Target, a nuclear transport factor 2 family protein from Alphaproteobacteria: MLHRREIAMGLLLGVPLAMTNLPSALAAGVEASEAEALAALDPWADALFNGDPEKITSVLADEYQIVRSDGSGFNKTEYMSNLPKQKARVQFSKVVATRQDTLMVIRYMAETDQTISGKLVKGVSPRLSGCRKEGERWLMALHASFAPLG

Starting design, a 93-residue minibinder: SEEELAEEIDVILDQVTFNMELQSHKSERGRELVAQMRAIAEASAKEPTLEGILRFRSLVEQVPPLSDPKVAELARKSQLKLVDEAYDAVAAR

This is the structural model for those sequences.
Amino acid sequence: MLHRREIAMGLLLGVPLAMTNLPSALAAGVEASEAEALAALDPWADALFNGDPEKITSVLADEYQIVRSDGSGFNKTEYMSNLPKQKARVQFSKVVATRQDTLMVIRYMAETDQTISGKLVKGVSPRLSGCRKEGERWLMALHASFAPLG
Amino acid sequence: SEEELAEEIDVILDQVTFNMELQSHKSERGRELVAQMRAIAEASAKEPTLEGILRFRSLVEQVPPLSDPKVAELARKSQLKLVDEAYDAVAAR
């Protein structure tokens, strides 16, 4: 009876083929600093406020998906076809990030003043973003916005 | 109210003008069309009319596509849908 559990744990922990530091894949240091999170978020906020589609497309991953609080969702091509108009640069607060290798997941509050599909949208709302690092740059691969709980 | 309707139309036409400007700012023809769209959007903010919105719609249809035809086609479709919503709002008055 001991053999199955001990063998499974031993095999998992002692896999010589990995020669990788598998314990570091469970790294306690998955937390990322706010500064690192802002290094991903700030270029995105700057591109959106600038409004230049070449800059906006350059900060979005090709696989980009966005979901808005009304349940609508868009891939990159669809998003680029109907860009929000920013009246103010997005401001971030309560930024909390986790990172593994080239993937960073960030939850935060975003204060916005913008027009989306002909409607004024102003206020602070919770967000979830996933960013991946490509070379020296972060690309936003997903963005979700939520209504505050009532 | 007439003021609330004019504000609604202003917000819609301003955003459509913004998105079409992004599609066309590098061409002289595109900039000319966008300038005409902006003039109608500004007039509509004071007094929206069906004739003004139909003229605006026609200008959107004429904006030259960007180099990415997939984005350009979706953009035209998305913006014309918003213009049609503005038309319907004025027509329902």

The site comprises the target's helical residues Pro53, Thr77, Met80 and Ser81, the loop from Asn82 to Lys85, and the strands and turn from Thr115 to Leu120. The binder meets it mainly with helices 1 and 4. All structures and binding outcomes here are computed, not measured. Edited residues belong to the binder, and their contact partners to the target.

Trial 1 changes glutamine 15 and valine 71 to tyrosine. Gln15, in helix 1, lies along target Thr115 to Ser117 and hydrogen-bonds to the Ser117 and Gly118 backbone; Val71, in helix 4, touches Met80. Set against the start, the variant has superior predicted binding and is kept. Tyr15 hydrogen-bonds to Asn82 and the backbone of Asn82, Leu83 and Ser117, while Tyr71 covers Thr77 and Met80. The longer reach of these rings probably helps, though neither edit is tested alone.

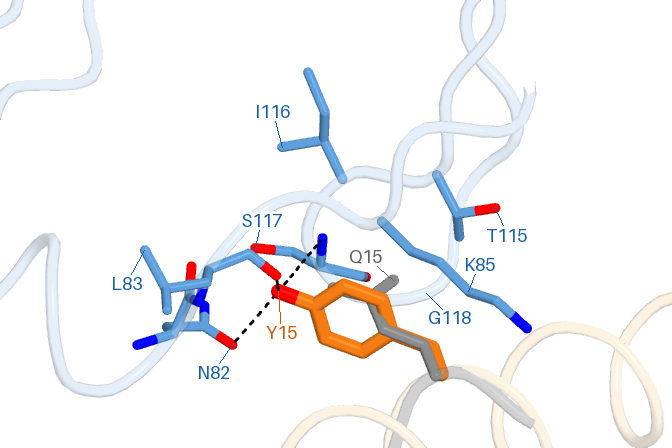
Glutamine 15 (gray) to tyrosine (orange), with target residues including Asn82, Leu83 and Ser117 (blue). Throughout, dashed lines are the polar contacts of just the one model drawn; a bond that most other predictions lack is treated as absent in the text.

Trial 2 changes phenylalanine 18 to tyrosine and asparagine 19 to glutamine, in helix 1. Phe18 rests against target Leu83, Pro84 and Lys85; Asn19 touches Asn82 and hydrogen-bonds to the Leu83 backbone. Compared with the best design so far, the pair is predicted to reduce affinity and is dropped. Tyr18 retains only Lys85, Gln19 retains only the backbone bond, and binder Gln23 loses its bond to Met80, suggesting a looser fit along the loop.

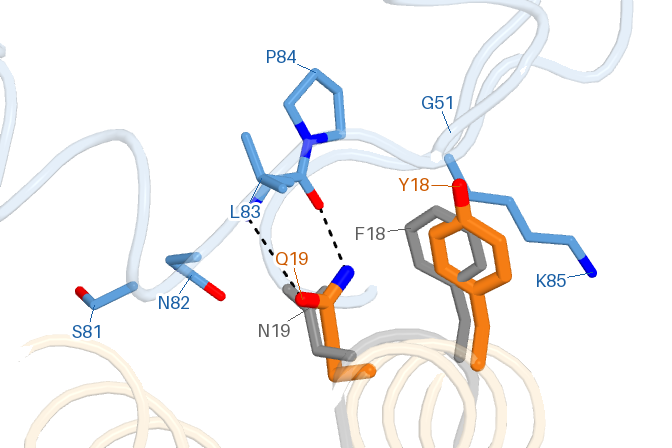
Phenylalanine 18 to tyrosine and asparagine 19 to glutamine, beside target Asn82 to Lys85.

Trial 3 changes only phenylalanine 18 to tyrosine, replacing the ring against target Leu83, Pro84 and Lys85. As a result, predicted affinity holds, and Phe18 stays. Tyr18 touches just Lys85 and binder Gln23 again loses its bond, but a salt bridge from binder Lys26 to target Glu54 may compensate. The previous loss therefore seems to involve Gln19.

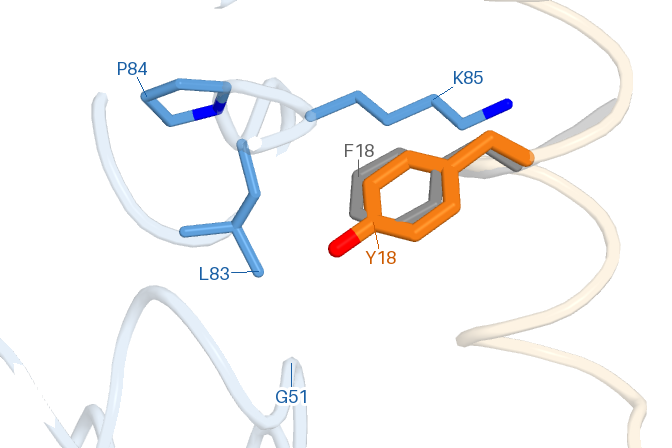
Phenylalanine 18 to tyrosine, beside target Leu83, Pro84 and Lys85.

Trial 4 changes glutamine 23 to tyrosine, alanine 35 to glycine and lysine 77 to glutamate. Gln23, in helix 1, hydrogen-bonds to the target's Met80 backbone; the others, in helices 2 and 4, make no lasting contact. The predicted effect on affinity is beneficial, and all three carry forward. Tyr23 keeps the bond and reaches Pro53, while binder Ser78 gains Asn82. A ring against proline is a plausible reason, although the other edits could act indirectly.

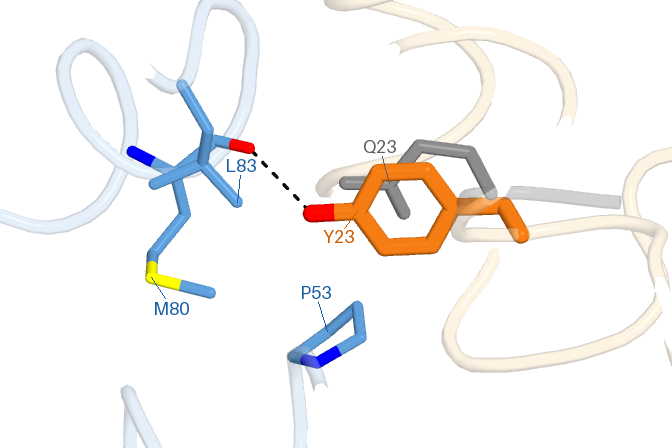
Glutamine 23 to tyrosine, with target Pro53, Met80 and Leu83.

Trial 5 returns to phenylalanine 18 to tyrosine, with Phe18 now touching only target Pro84 and Lys85. The edit renders the binder more potent in predicted binding and is kept. Tyr18 contacts Lys85, and binder Tyr23 gains Leu83. The edit may fare differently here because position 18 no longer has a Leu83 contact to lose.

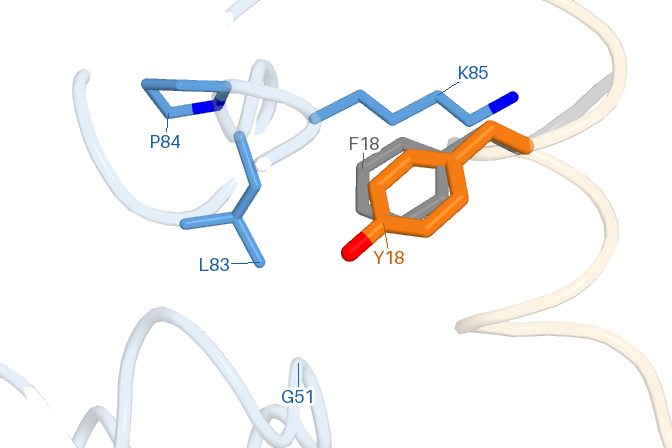
Phenylalanine 18 to tyrosine, near target Gly51, Pro84 and Lys85.

Trial 6 changes alanine 75 to proline and serine 78 to glutamine, helix 4 residues that touch target Ser81 and Asn82, respectively. For predicted binding, the pair is strongly detrimental and is discarded. The variant cannot be placed reliably, so its contacts are unknown. Proline lacks a backbone amide hydrogen and may disrupt the helix.

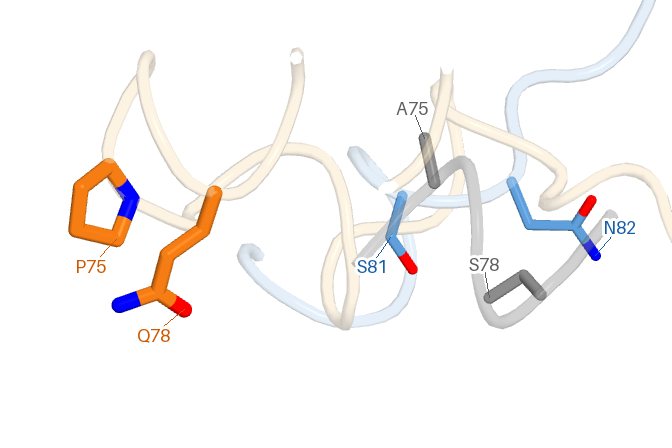
Alanine 75 to proline and serine 78 to glutamine, overlaid on the earlier pose beside target Ser81 and Asn82.

Trial 7 changes lysine 70 to arginine, at a loop position currently without a stable contact. Set against the best design so far, predicted binding is indistinguishable, and Lys70 stays. Arg70 only grazes target Thr77, consistent with a charge-preserving swap at the rim.

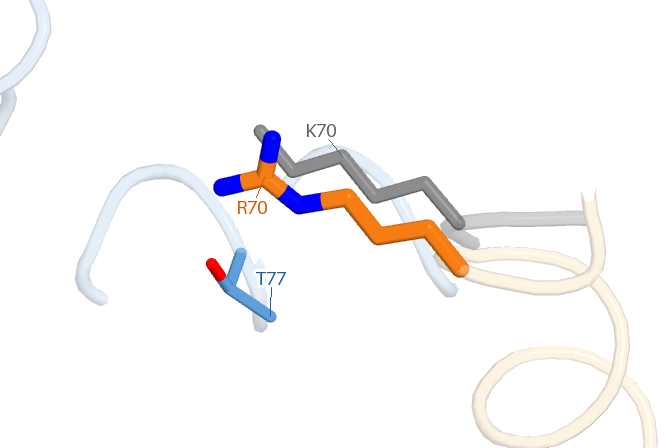
Lysine 70 to arginine, near target Thr77.

Trial 8 changes tyrosine 18 to phenylalanine, tyrosine 23 to glutamine and tyrosine 71 to alanine. Tyr18 touches target Lys85; Tyr23 meets Pro53, Leu83 and the Met80 backbone; Tyr71 covers Thr77 and Met80. The set is predicted to reduce affinity greatly and is dropped. Phe18 regains Leu83 and Pro84, but Gln23 keeps only the backbone bond and Ala71 merely brushes Ser81. Lost aromatic surface at 23 and 71 is the likely cost.

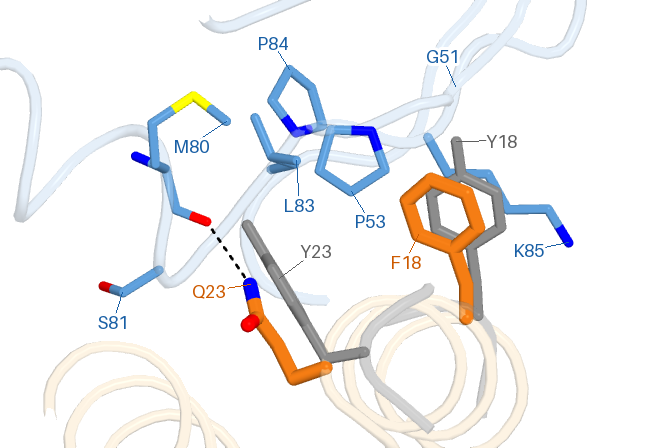
Tyrosine 18 to phenylalanine and tyrosine 23 to glutamine, with target Pro53, Met80 and Leu83 to Lys85.

Trial 9 changes valine 11 to leucine and tyrosine 18 to aspartate. Val11, in helix 1, sits against target Lys119 and Leu120, and Tyr18 against Lys85. As a result, predicted affinity decreases sharply, and neither is kept. Leu11 retains only Leu120. Asp18 forms a salt bridge with Lys85, but binder Asp14 loses its own, so the variant apparently trades one ion pair for another while giving up packing.

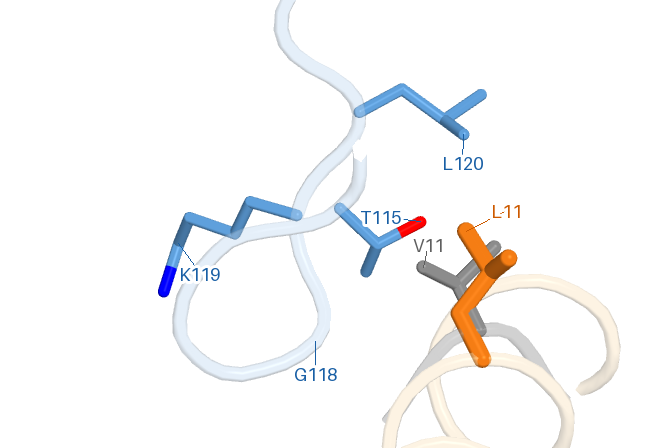
Valine 11 to leucine, with target Gly118, Lys119 and Leu120.

Trial 10 changes asparagine 19 to threonine and tyrosine 23 to methionine. The old residues hydrogen-bond to the target backbone at Leu83 and Met80, respectively, and Tyr23 also contacts Pro53 and Leu83. The expected effect on affinity is severely detrimental, and the pair is rejected. Thr19 only skims Leu83, as Met23 does Met80. Threonine is probably too short to keep its bond, and methionine has no side-chain donor.

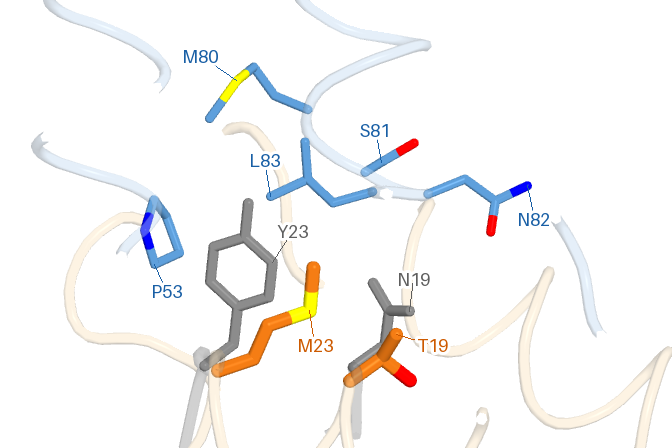
Asparagine 19 to threonine and tyrosine 23 to methionine, with target Pro53, Met80 and Leu83.

Trial 11 changes alanine 75 and serine 78, which touch target Ser81 and Asn82, to asparagine. The pair renders the binder more potent in modelled binding and carries forward. Both contacts persist, and Asn78 adds a hydrogen bond to the Ser81 backbone. Short amides seem to suit this polar patch.

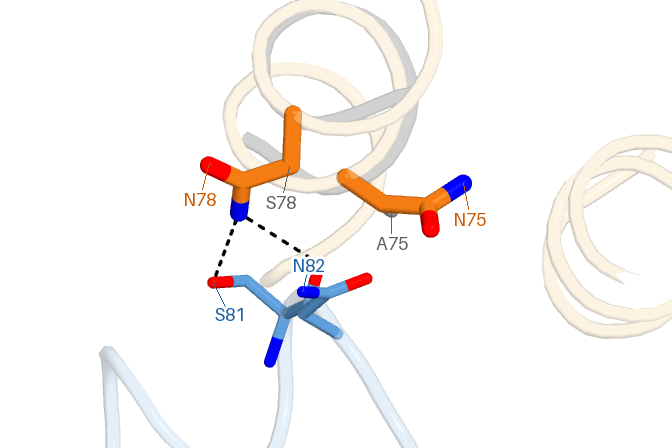
Alanine 75 and serine 78 to asparagine, beside target Ser81 and Asn82.

Trial 12 changes tyrosine 15 to histidine and tyrosine 23 to leucine. Tyr15 links target Asn82 and Leu83 with Thr115 to Gly118; Tyr23 meets Pro53 and the Met80 backbone. As far as predicted binding goes, the pair is highly detrimental and is dropped. His15 still bonds to Asn82 but loses the backbone bonds, and Leu23 retains only Pro53. Both probably miss tyrosine's reach and hydroxyl.

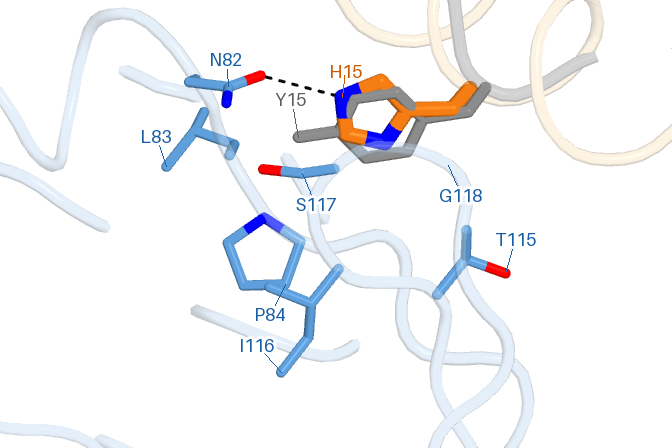
Tyrosine 15 to histidine, with target Asn82, Leu83 and Thr115 to Gly118.

Trial 13 changes valine 11 to tryptophan, tyrosine 15 to asparagine and tyrosine 71 to glutamine. Val11 touches target Gly118 to Leu120, Tyr15 spans the loop and turn, and Tyr71 covers Thr77 and Met80. Against the best design so far, predicted binding is far inferior, and the set is discarded. Trp11 loses Lys119, Asn15 bonds to Thr115 and Gly118 but leaves the Asn82 loop, and Gln71 makes only glancing contacts. Binder Asn75 and Asn78 also disengage, suggesting that helix 4 loosens.

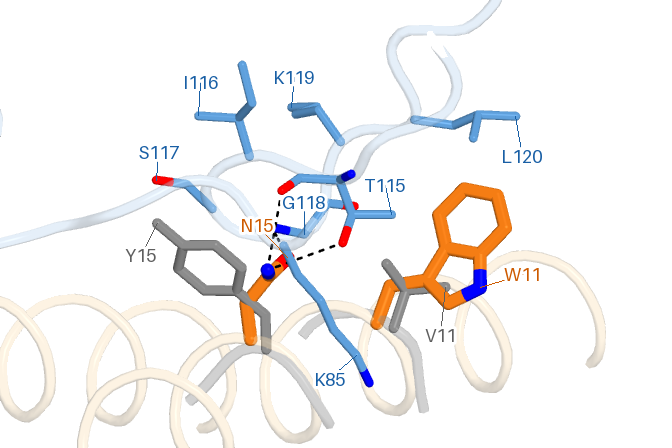
Valine 11 to tryptophan and tyrosine 15 to asparagine, along target Thr115 to Leu120.

Trial 14 changes isoleucine 12 to histidine and glutamine 79 to tyrosine. Ile12, in helix 1, rests on target Gly118; Gln79, in helix 4, hydrogen-bonds to Asn82. The pair is predicted to reduce affinity greatly and is not kept. His12 and Tyr79 bond to the backbone at Gly118 and Ser81, respectively, but binder Tyr15 loses its hold on the Asn82 side chain and binder Asn78 its Ser81 bond. The new bonds may come at the expense of a better network.

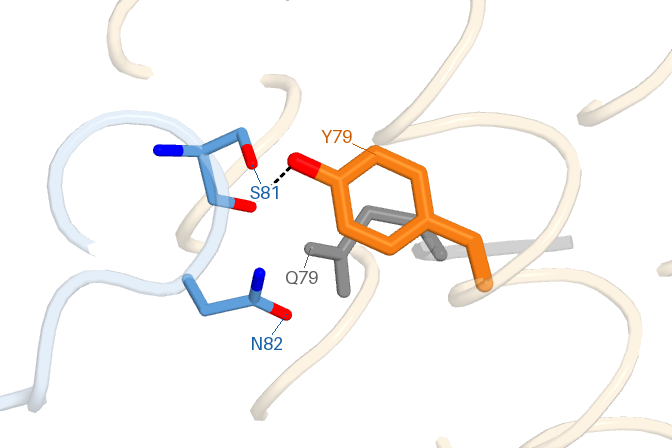
Glutamine 79 to tyrosine, beside target Ser81 and Asn82.

Trial 15 changes valine 11 to phenylalanine, and tyrosine 15 and asparagine 78 to leucine. Val11 contacts target Gly118 to Leu120, Tyr15 bonds to the loop and turn, and Asn78 engages Ser81 and Asn82. As a result, computed affinity falls steeply, and the set is rejected. Phe11 has no persistent contact, Leu15 just brushes Asn82 and Leu83, and Leu78 touches Ser81 without bonding. Nonpolar side chains presumably cannot make up for the hydrogen bonds.

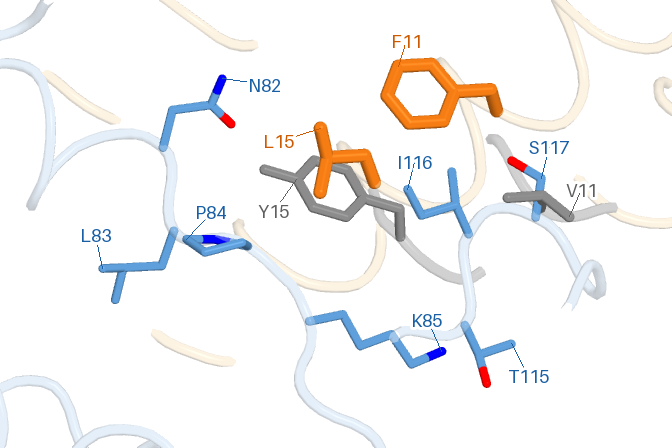
Valine 11 to phenylalanine and tyrosine 15 to leucine, with target Asn82, Leu83 and Thr115 to Ser117.

Trial 16 changes glutamate 7 to tyrosine and asparagine 78 to glutamate. Glu7, in helix 1, grazes target Leu120; Asn78 touches Asn82 and bonds to the Ser81 backbone. The predicted effect on affinity is strongly detrimental, and both are dropped. No dependable arrangement of the complex emerges, so contacts cannot explain the loss.

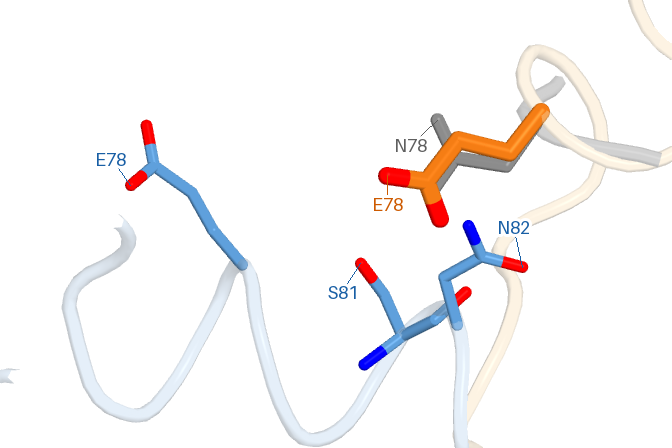
Asparagine 78 to glutamate, overlaid on the earlier pose near target Glu78, Ser81 and Asn82.

The overall best design comes from trial 11 and is predicted to bind far better than the start. It carries the new residues Tyr15, Tyr18, Tyr23, Gly35, Tyr71, Asn75, Glu77 and Asn78, and its interface is modelled with confidence.

Final design: SEEELAEEIDVILDYVTYNMELYSHKSERGRELVGQMRAIAEASAKEPTLEGILRFRSLVEQVPPLSDPKYAELNRENQLKLVDEAYDAVAAR

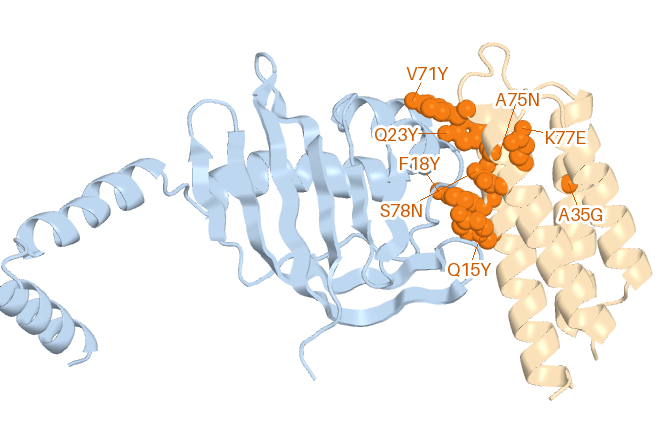
The final complex, with the target pale blue, the binder pale orange and side chains that differ from the start as orange spheres.

The predictions favor a binder that combines aromatic packing with hydrogen bonds to the target's backbone. On helix 1, this means tyrosine at 15 to bridge the Asn82 loop and Ser117 turn, tyrosine at 23 for Pro53 and Met80, and asparagine at 19 for Leu83. Binder Val11, Ile12 and Leu22 supply aliphatic packing, while Asp14 and a ring at 18 engage target Lys85; tyrosine outperforms phenylalanine there only in the background that includes Tyr23. On helix 4, they favor tyrosine at 71 over target Thr77 and Met80, and neutral amides at 75, 78 and 79 against Ser81 and Asn82.

They disfavor smaller replacements for the tyrosines at 15, 23 and 71, larger residues at 11, rings at 12 and 79, proline within helix 4, and acids at 18 or 78, although each warning rests on combined edits. They also suggest that a new hydrogen bond or salt bridge offers little when it displaces an existing one.